Target, the DUF2845 domain-containing protein from Catenovulum sediminis: MHLRLTFLFFLCFIPTSFAEGFRCKTGQFIKTGDTVKDVIAKCGKPDDKSFKYVEVVKRDKVKKLKQIIWIYKPGKFQFEQHLTIYNRKVTAIERGARIK

Starting nanobody, numbered sequentially along the chain: QVQLVESGGGLVQPGGSLRLSCAASRSLPLFYEAGWYRQAPGKERESVASHFLLLPAEYADSVKGRFTISRDNAKNTVYLQMNSLKPEDTAVYYCTTEDFLTGEISWGQGTQVTVSS

The two are predicted to dock like this:
């Protein structure tokens, strides 16, 4: 239909076409779609963990899905990297607090 | 939640050895950290040993070179080999596992180790 709507030409649409990622202390690059096995092989054990709940509809009922978050601290003056883990894969990477 | 049961504690003379076992009620997850903690009377619980996947094991300074953590995934069992035991090693020893995909932590009920002449 209005596929040409990308006429919006806003840079804010860029996020959908780029893999989110960061470099860990080892210099290895992690991106969304990587498996937890890859993350550990590249970056080692997470520095910390947290979790969040998201609501999903399963069989016509609302259920809370727990999502574990792995936290990496690449280095001083960089940002914490919060990796959402689902089904043994990194599904999102978000910046957290600046590391002091 | 995994149920953990420790065994192998007891009374031993200084310089002796014990091997603690920690049996899990079900298959341990692929991505877990195994740990051993101890608590002496009147003291805070302290980490003794930990092991995450294929990374090097970590030990408290007071036990390095004397204690070795290991695991046998086929038997769903974690071990602590304790050599050259000292009276200061007297404590209740607890096994732990932490599932790094769910964040769940399990603790055993502990096994007493007493090192006395």

All structures and outcomes here are computed rather than measured, so experiments could tell a different story.

## Step 1: Position 31

What happens when p.Phe31Ile replaces an aromatic ring in the binder's CDR1 with a branched side chain?

Prediction: The variant ranks higher and becomes the incumbent. Phe31 lies against target Val36, Lys37 and Ile40; Ile31 trades Lys37 for Trp70, which may give it a better hydrophobic fit. The gain comes despite binder Leu101 loosening from target Val36 and binder Thr102 losing its backbone hydrogen bond to target Lys66.

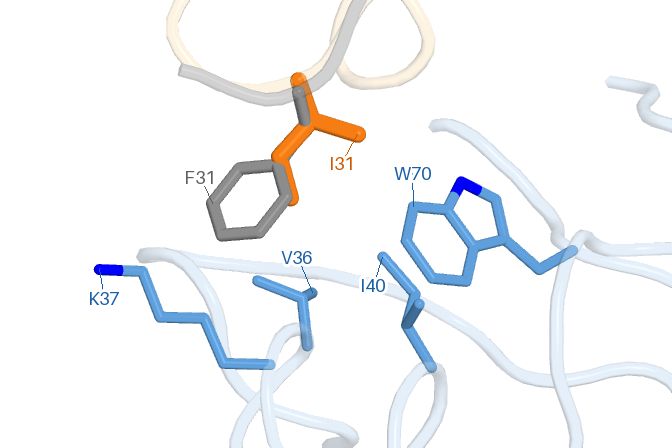
Edit p.Phe31Ile, old side chain gray and new orange, with target Val36, Lys37, Ile40 and Trp70 in blue. Each close-up shows one of several predicted models, with close polar atoms joined by dashes; the text counts only contacts that most of the models share.

## Step 2: Positions 31, 55 and 100

How does the incumbent respond to p.Ile31Leu/p.Leu55Tyr/p.Phe100Trp, one edit in each CDR?

Prediction: A large predicted loss. In the incumbent, binder Ile31 meets the hydrophobic patch, Leu55 rests on target Lys45, and Phe100 covers target Lys45, Pro46 and Lys49. The variant cannot be placed reliably, and no single edit can be blamed.

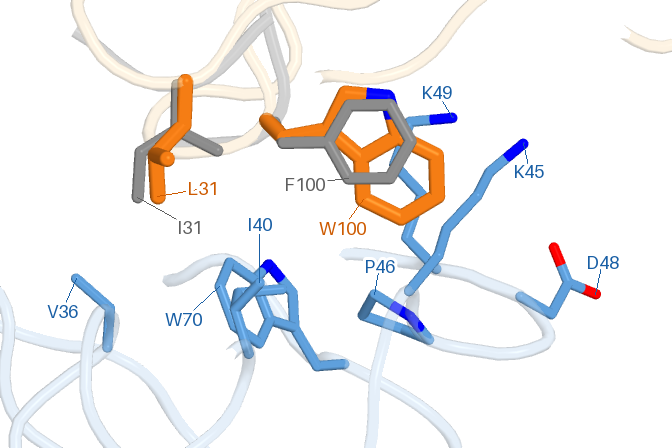
Edits p.Ile31Leu/p.Phe100Trp with target Val36, Ile40, Lys45, Pro46, Lys49 and Trp70.

## Step 3: Position 55

What does a negative charge in CDR2, from p.Leu55Asp, do?

Prediction: It is predicted to weaken binding greatly. Binder Leu55 leans on target Lys45, and although aspartate could in principle pair with lysine, no dependable binding arrangement emerges. In this incumbent, the charge may not repay the lost nonpolar contact.

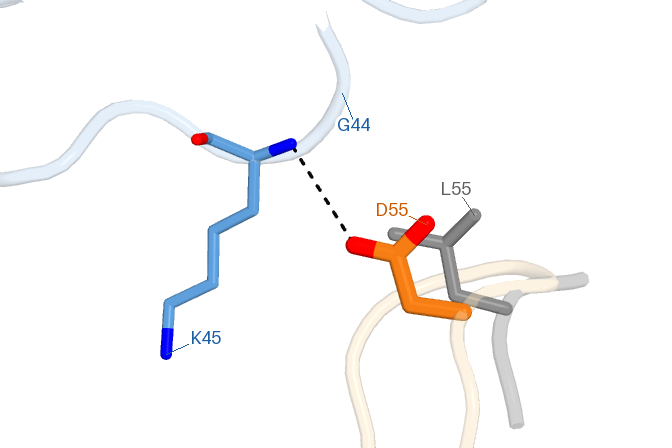
Edit p.Leu55Asp beside target Gly44 and Lys45.

## Step 4: Positions 31, 52 and 103

Where does p.Ile31Leu/p.Phe52Leu/p.Gly103Gln rank?

Prediction: Far lower than the incumbent. Binder Phe52 in CDR2 spans target Ile40, Lys45 and Pro46, while Gly103 in CDR3 only grazes target Ile68. Losing the ring may matter, but the edits come together and the modelled complex is too uncertain to separate them.

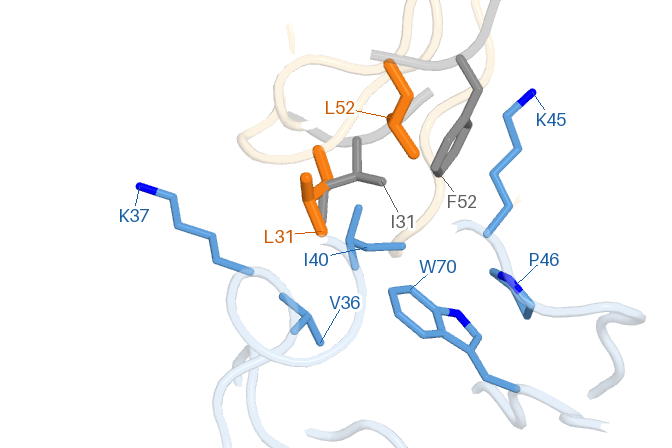
Edits p.Ile31Leu/p.Phe52Leu with target Val36, Ile40, Lys45, Pro46 and Trp70.

## Step 5: Positions 31, 100 and 102

What follows from p.Ile31Tyr/p.Phe100Ser/p.Thr102Gln, which places new polar groups in CDR1 and CDR3?

Prediction: The variant is predicted to bind far worse, with no trustworthy placement. Binder Thr102 only brushes target Lys66 and Ile68, whereas Phe100 covers a surface too broad for serine. That is a plausible cause, though the other edits may contribute.

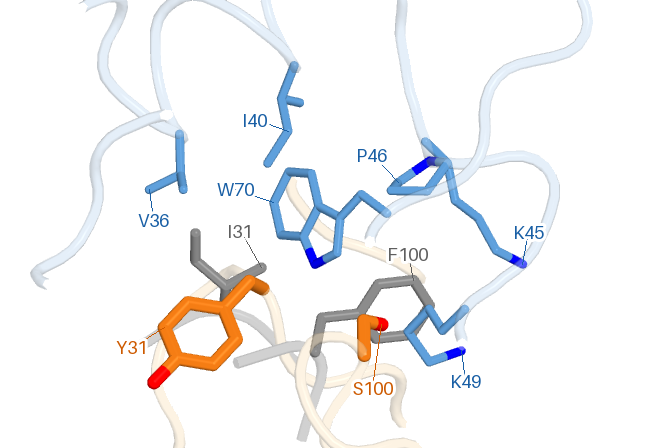
Edits p.Ile31Tyr/p.Phe100Ser overlaid on the incumbent's pose, with target Val36, Ile40, Pro46, Lys49 and Trp70.

## Step 6: Positions 30, 53 and 101

Three binder leucines change in p.Leu30Ile/p.Leu53Tyr/p.Leu101Gly; what is the effect?

Prediction: A predicted loss. Binder Ile30 keeps the contact with target Arg88, and Tyr53 the one with target Ile40. Binder Leu101 skims target Val36, Ile68, Trp70, Ile85 and Arg88, but glycine stays near only Ile68. Lost light contacts or a floppier CDR3 could be responsible, though no edit is isolated.

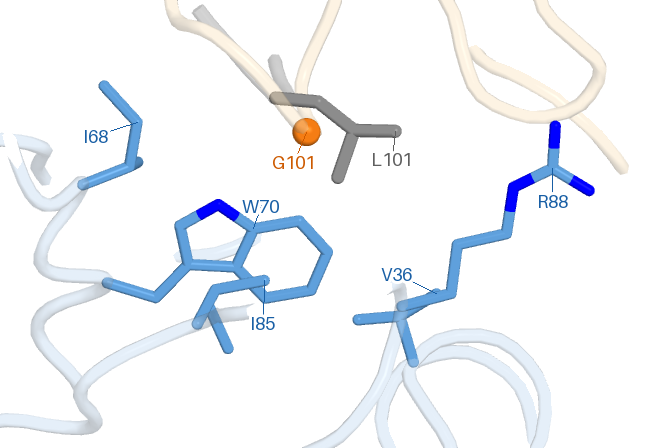
Edit p.Leu101Gly with target Val36, Ile68, Trp70, Ile85 and Arg88.

## Step 7: Position 31

How does a long, positive side chain fare in p.Ile31Arg?

Prediction: It ranks far lower. Binder Ile31 nestles against target Val36, Ile40 and Trp70, and the arginine variant finds no convincing fit. Burying a charge against these nonpolar residues is probably costly.

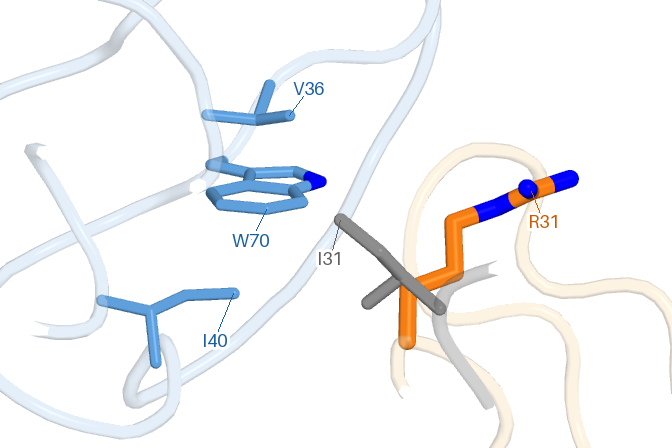
Edit p.Ile31Arg overlaid on the incumbent's pose, with target Val36, Ile40 and Trp70.

## Step 8: Position 52

What does adding a hydroxyl through p.Phe52Tyr do?

Prediction: It is predicted to weaken binding sharply. The binder's ring sits against target Ile40, Lys45 and Pro46, where a hydroxyl may lack room or a hydrogen-bond partner. Without a reliable structure for the variant, that remains an inference.

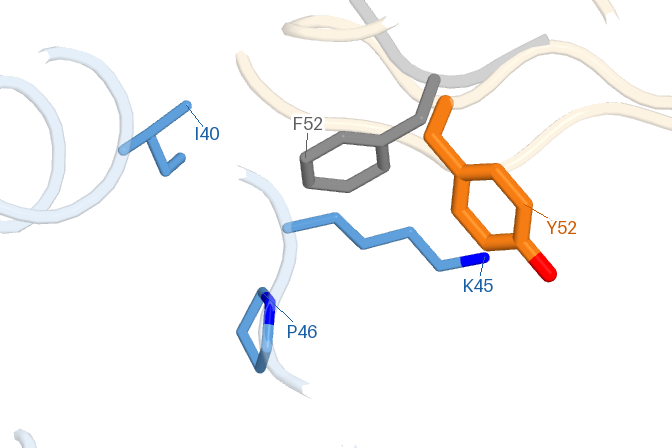
Edit p.Phe52Tyr overlaid on the incumbent's pose, with target Ile40, Lys45 and Pro46.

## Step 9: Position 100

What comes of exchanging a CDR3 ring for a flexible amine with p.Phe100Lys?

Prediction: A large predicted loss, and the complex becomes uncertain. Binder Phe100 lies across target Lys45, Pro46 and Lys49 and makes a backbone hydrogen bond to Trp70. Lysine removes the flat surface and would probably be repelled by the target's lysines.

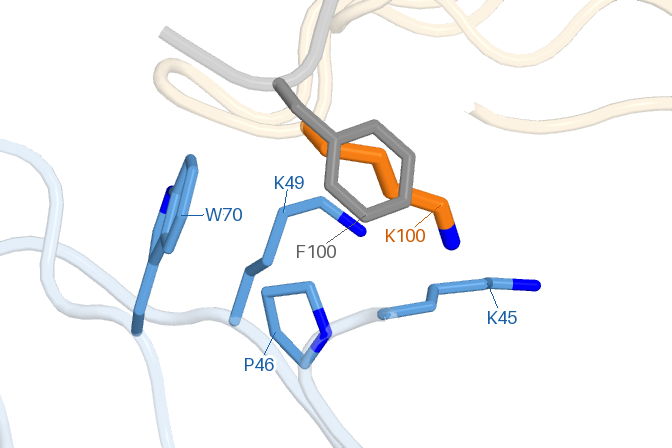
Edit p.Phe100Lys overlaid on the incumbent's pose, with target Lys45, Pro46, Lys49 and Trp70.

## Step 10: Position 101

Does moving a side-chain branch with p.Leu101Ile help or hurt?

Prediction: The variant is predicted to bind worse. Binder Ile101 presses on target Val36, where leucine makes only glancing contacts with that residue and others nearby. The contacts do not clearly explain the loss.

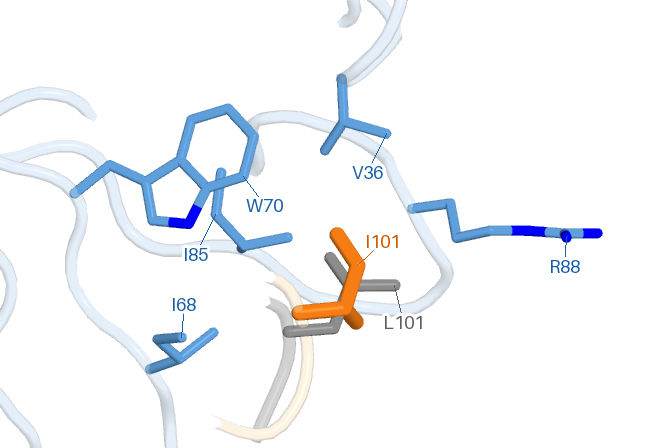
Edit p.Leu101Ile with target Val36, Ile68, Trp70, Ile85 and Arg88.

## Step 11: Position 31

How does p.Ile31Leu do on its own?

Prediction: It ranks lower. Both isomers touch target Val36, Ile40 and Trp70, so the difference may lie in finer details of shape. The loss is smaller than in steps 2 and 4, suggesting that the accompanying edits add harm there.

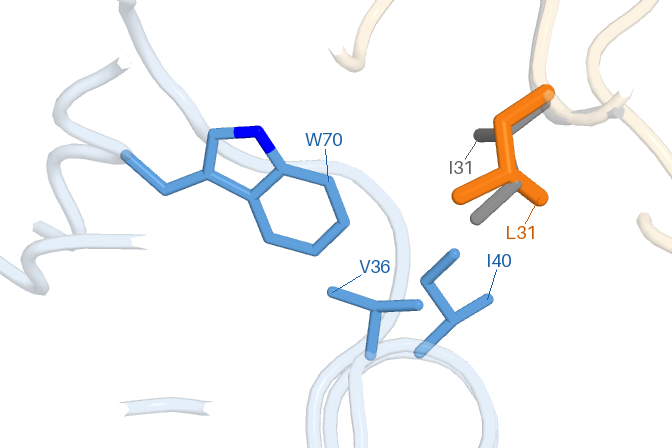
Edit p.Ile31Leu with target Val36, Ile40 and Trp70.

## Step 12: Position 103

What happens when p.Gly103Leu gives this CDR3 position a side chain?

Prediction: A large predicted gain makes this the incumbent. Where glycine hardly reaches target Ile68, Leu103 settles against Lys49, Ser50, Phe51 and Ile68, probably covering unused surface on the target's strands. Binder Phe100 adds packing against target Trp70 and binder Thr102 regains its backbone hydrogen bond to target Lys66, while binder Ile31 leaves target Val36.

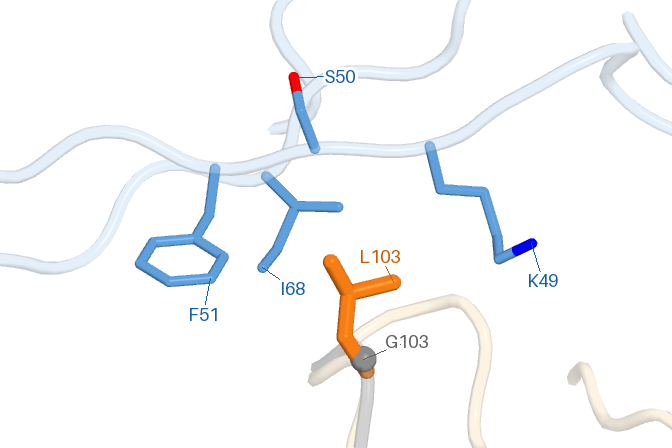
Edit p.Gly103Leu with target Lys49, Ser50, Phe51 and Ile68.

## Step 13: Position 58

What does reversing a CDR2 charge with p.Glu58Lys do?

Prediction: The ranking is essentially unchanged, and the incumbent stays. Neither side chain touches the target consistently, which probably explains the indifference. Binder Leu30 picks up a contact with target Lys37, to no evident benefit.

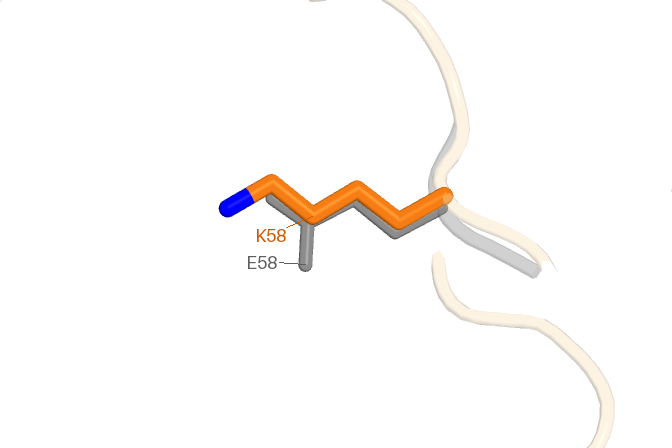
Edit p.Glu58Lys, with no target residue near enough to draw.

## Step 14: Positions 31, 55 and 58

How does p.Ile31Trp/p.Leu55Asp/p.Glu58Lys, a large ring plus two previously tried edits, compare?

Prediction: It is predicted to bind better and becomes the incumbent. Binder Trp31 keeps target Trp70, gives up Ile40 and reaches Val36 and Arg88. Binder Asp55 retains leucine's packing on target Gly44 and Lys45 and adds a hydrogen bond to the Lys45 backbone, although binder Lys58 brings a like charge near that lysine.

Elsewhere, binder Leu30 moves from target Arg88 to Lys37 and Ile40, binder Leu53 leaves target Ile40, and binder Glu33 adds packing against target Lys45. No edit can take sole credit, but the contrast with step 3 suggests that the effect of Asp55 depends on the rest of the binder.

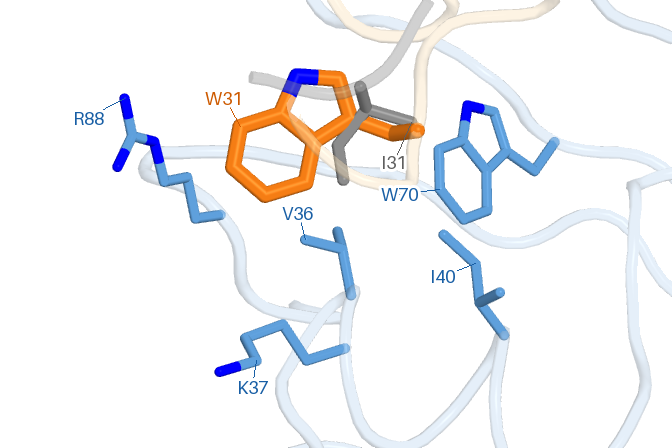
Edit p.Ile31Trp with target Val36, Lys37, Ile40, Trp70 and Arg88.

## Step 15: Positions 55, 102 and 103

What do three new rings bring in p.Asp55Trp/p.Thr102Phe/p.Leu103His?

Prediction: A large predicted loss. Binder Trp55 spreads over target Thr26, Ile40, Lys42, Cys43 and Gly44, bonding to the backbone of Ile40 instead of Lys45, while binder Leu54 loses target Ile40. Binder Phe102 makes no lasting contact, and His103 gains a hydrogen bond to the target's Ser50 backbone but loses Ile68. The new contacts apparently do not compensate for those given up.

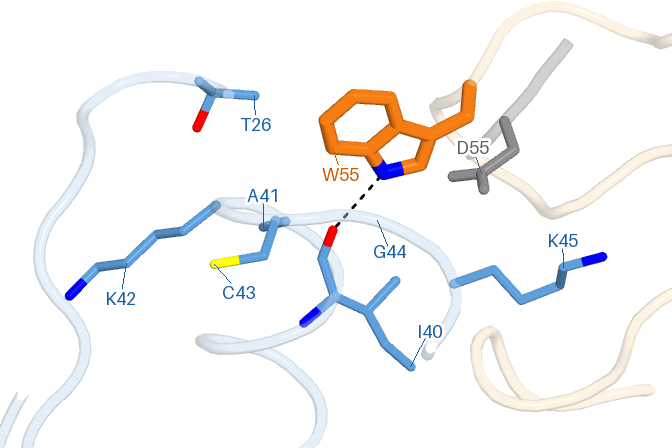
Edit p.Asp55Trp with target Thr26 and Ile40 through Lys45.

## Step 16: Positions 55, 102 and 103

And with branched side chains in CDR3, as in p.Asp55Trp/p.Thr102Ile/p.Leu103Val?

Prediction: This variant also ranks far lower. Binder Trp55 and Leu54 change contacts as before, and Ile102 merely brushes target Lys66. Binder Val103 keeps target Lys49 and Ile68 but falls short of Ser50 and Phe51. Both steps combine Trp55, a replaced Thr102 and reduced packing at 103, so the cause stays unresolved.

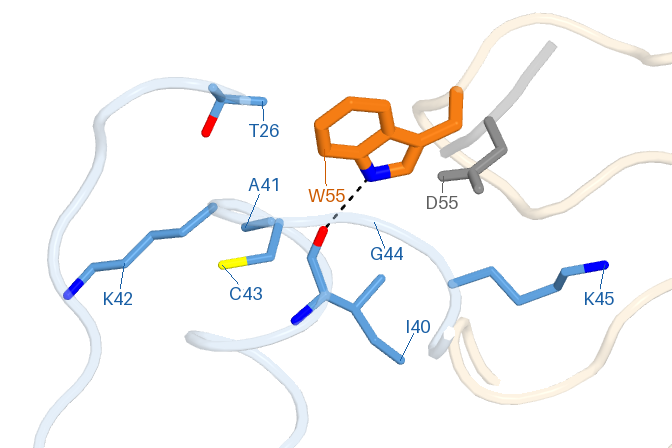
Edit p.Asp55Trp in this variant, with target Thr26 and Ile40 through Lys45.

## Step 17: Position 52

How does an amide compare with the CDR2 ring in p.Phe52Gln?

Prediction: The variant is predicted to bind far worse and cannot be positioned with confidence. As with tyrosine, the likely reason is that the surface formed by target Ile40, Lys45 and Pro46 prefers a wholly nonpolar ring.

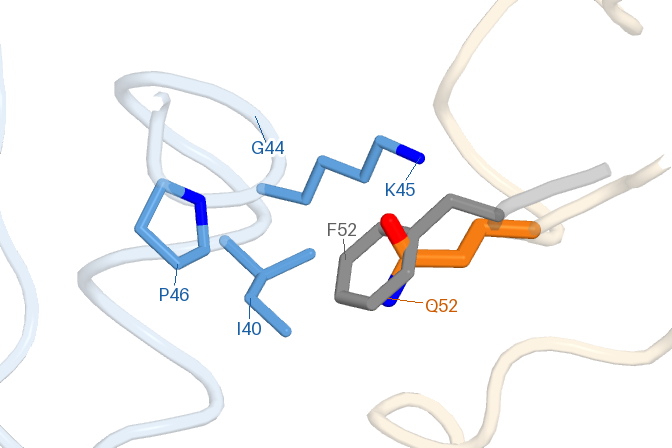
Edit p.Phe52Gln with target Ile40, Gly44, Lys45 and Pro46.

## The resulting design

The best design comes from step 14, carries p.Phe31Trp/p.Leu55Asp/p.Glu58Lys/p.Gly103Leu, and ranks far higher than the start, with a confidently modelled interface.

Its sequence: QVQLVESGGGLVQPGGSLRLSCAASRSLPLWYEAGWYRQAPGKERESVASHFLLDPAKYADSVKGRFTISRDNAKNTVYLQMNSLKPEDTAVYYCTTEDFLTLEISWGQGTQVTVSS

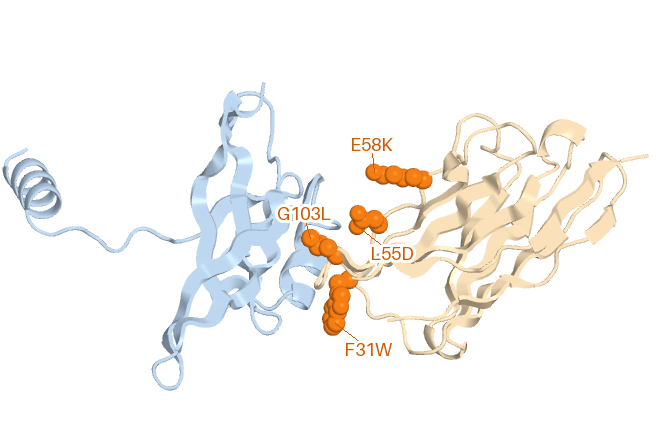
The final complex, target pale blue and binder pale orange, with side chains that differ from the start as orange spheres.

## What this target wants

The predictions favor a nonpolar core of binder Phe52 and Phe100 around target Lys45 and Pro46, accompanied by salt bridges from binder Glu33 and Glu98 to target Lys45 and Lys49, respectively, which no edit tests. The clearest predicted gain comes from leucine at binder position 103, which reaches across the target's strands from Lys49 to Phe51 and over to Ile68.

Binder position 31 favors a hydrophobic side chain against target Trp70, with shape mattering: isoleucine outranks phenylalanine and leucine, and tryptophan serves in the best combination. Leucine is preferred at binder position 101. Binder Asp55 is supported only alongside Trp31, Lys58 and Leu103.

The predictions argue against positive charges at binder positions 31 and 100, polar groups at 52, and giving up either core phenylalanine. They also disfavor the combinations that put tryptophan at 55 while replacing Thr102 and Leu103, however broad the new contacts look.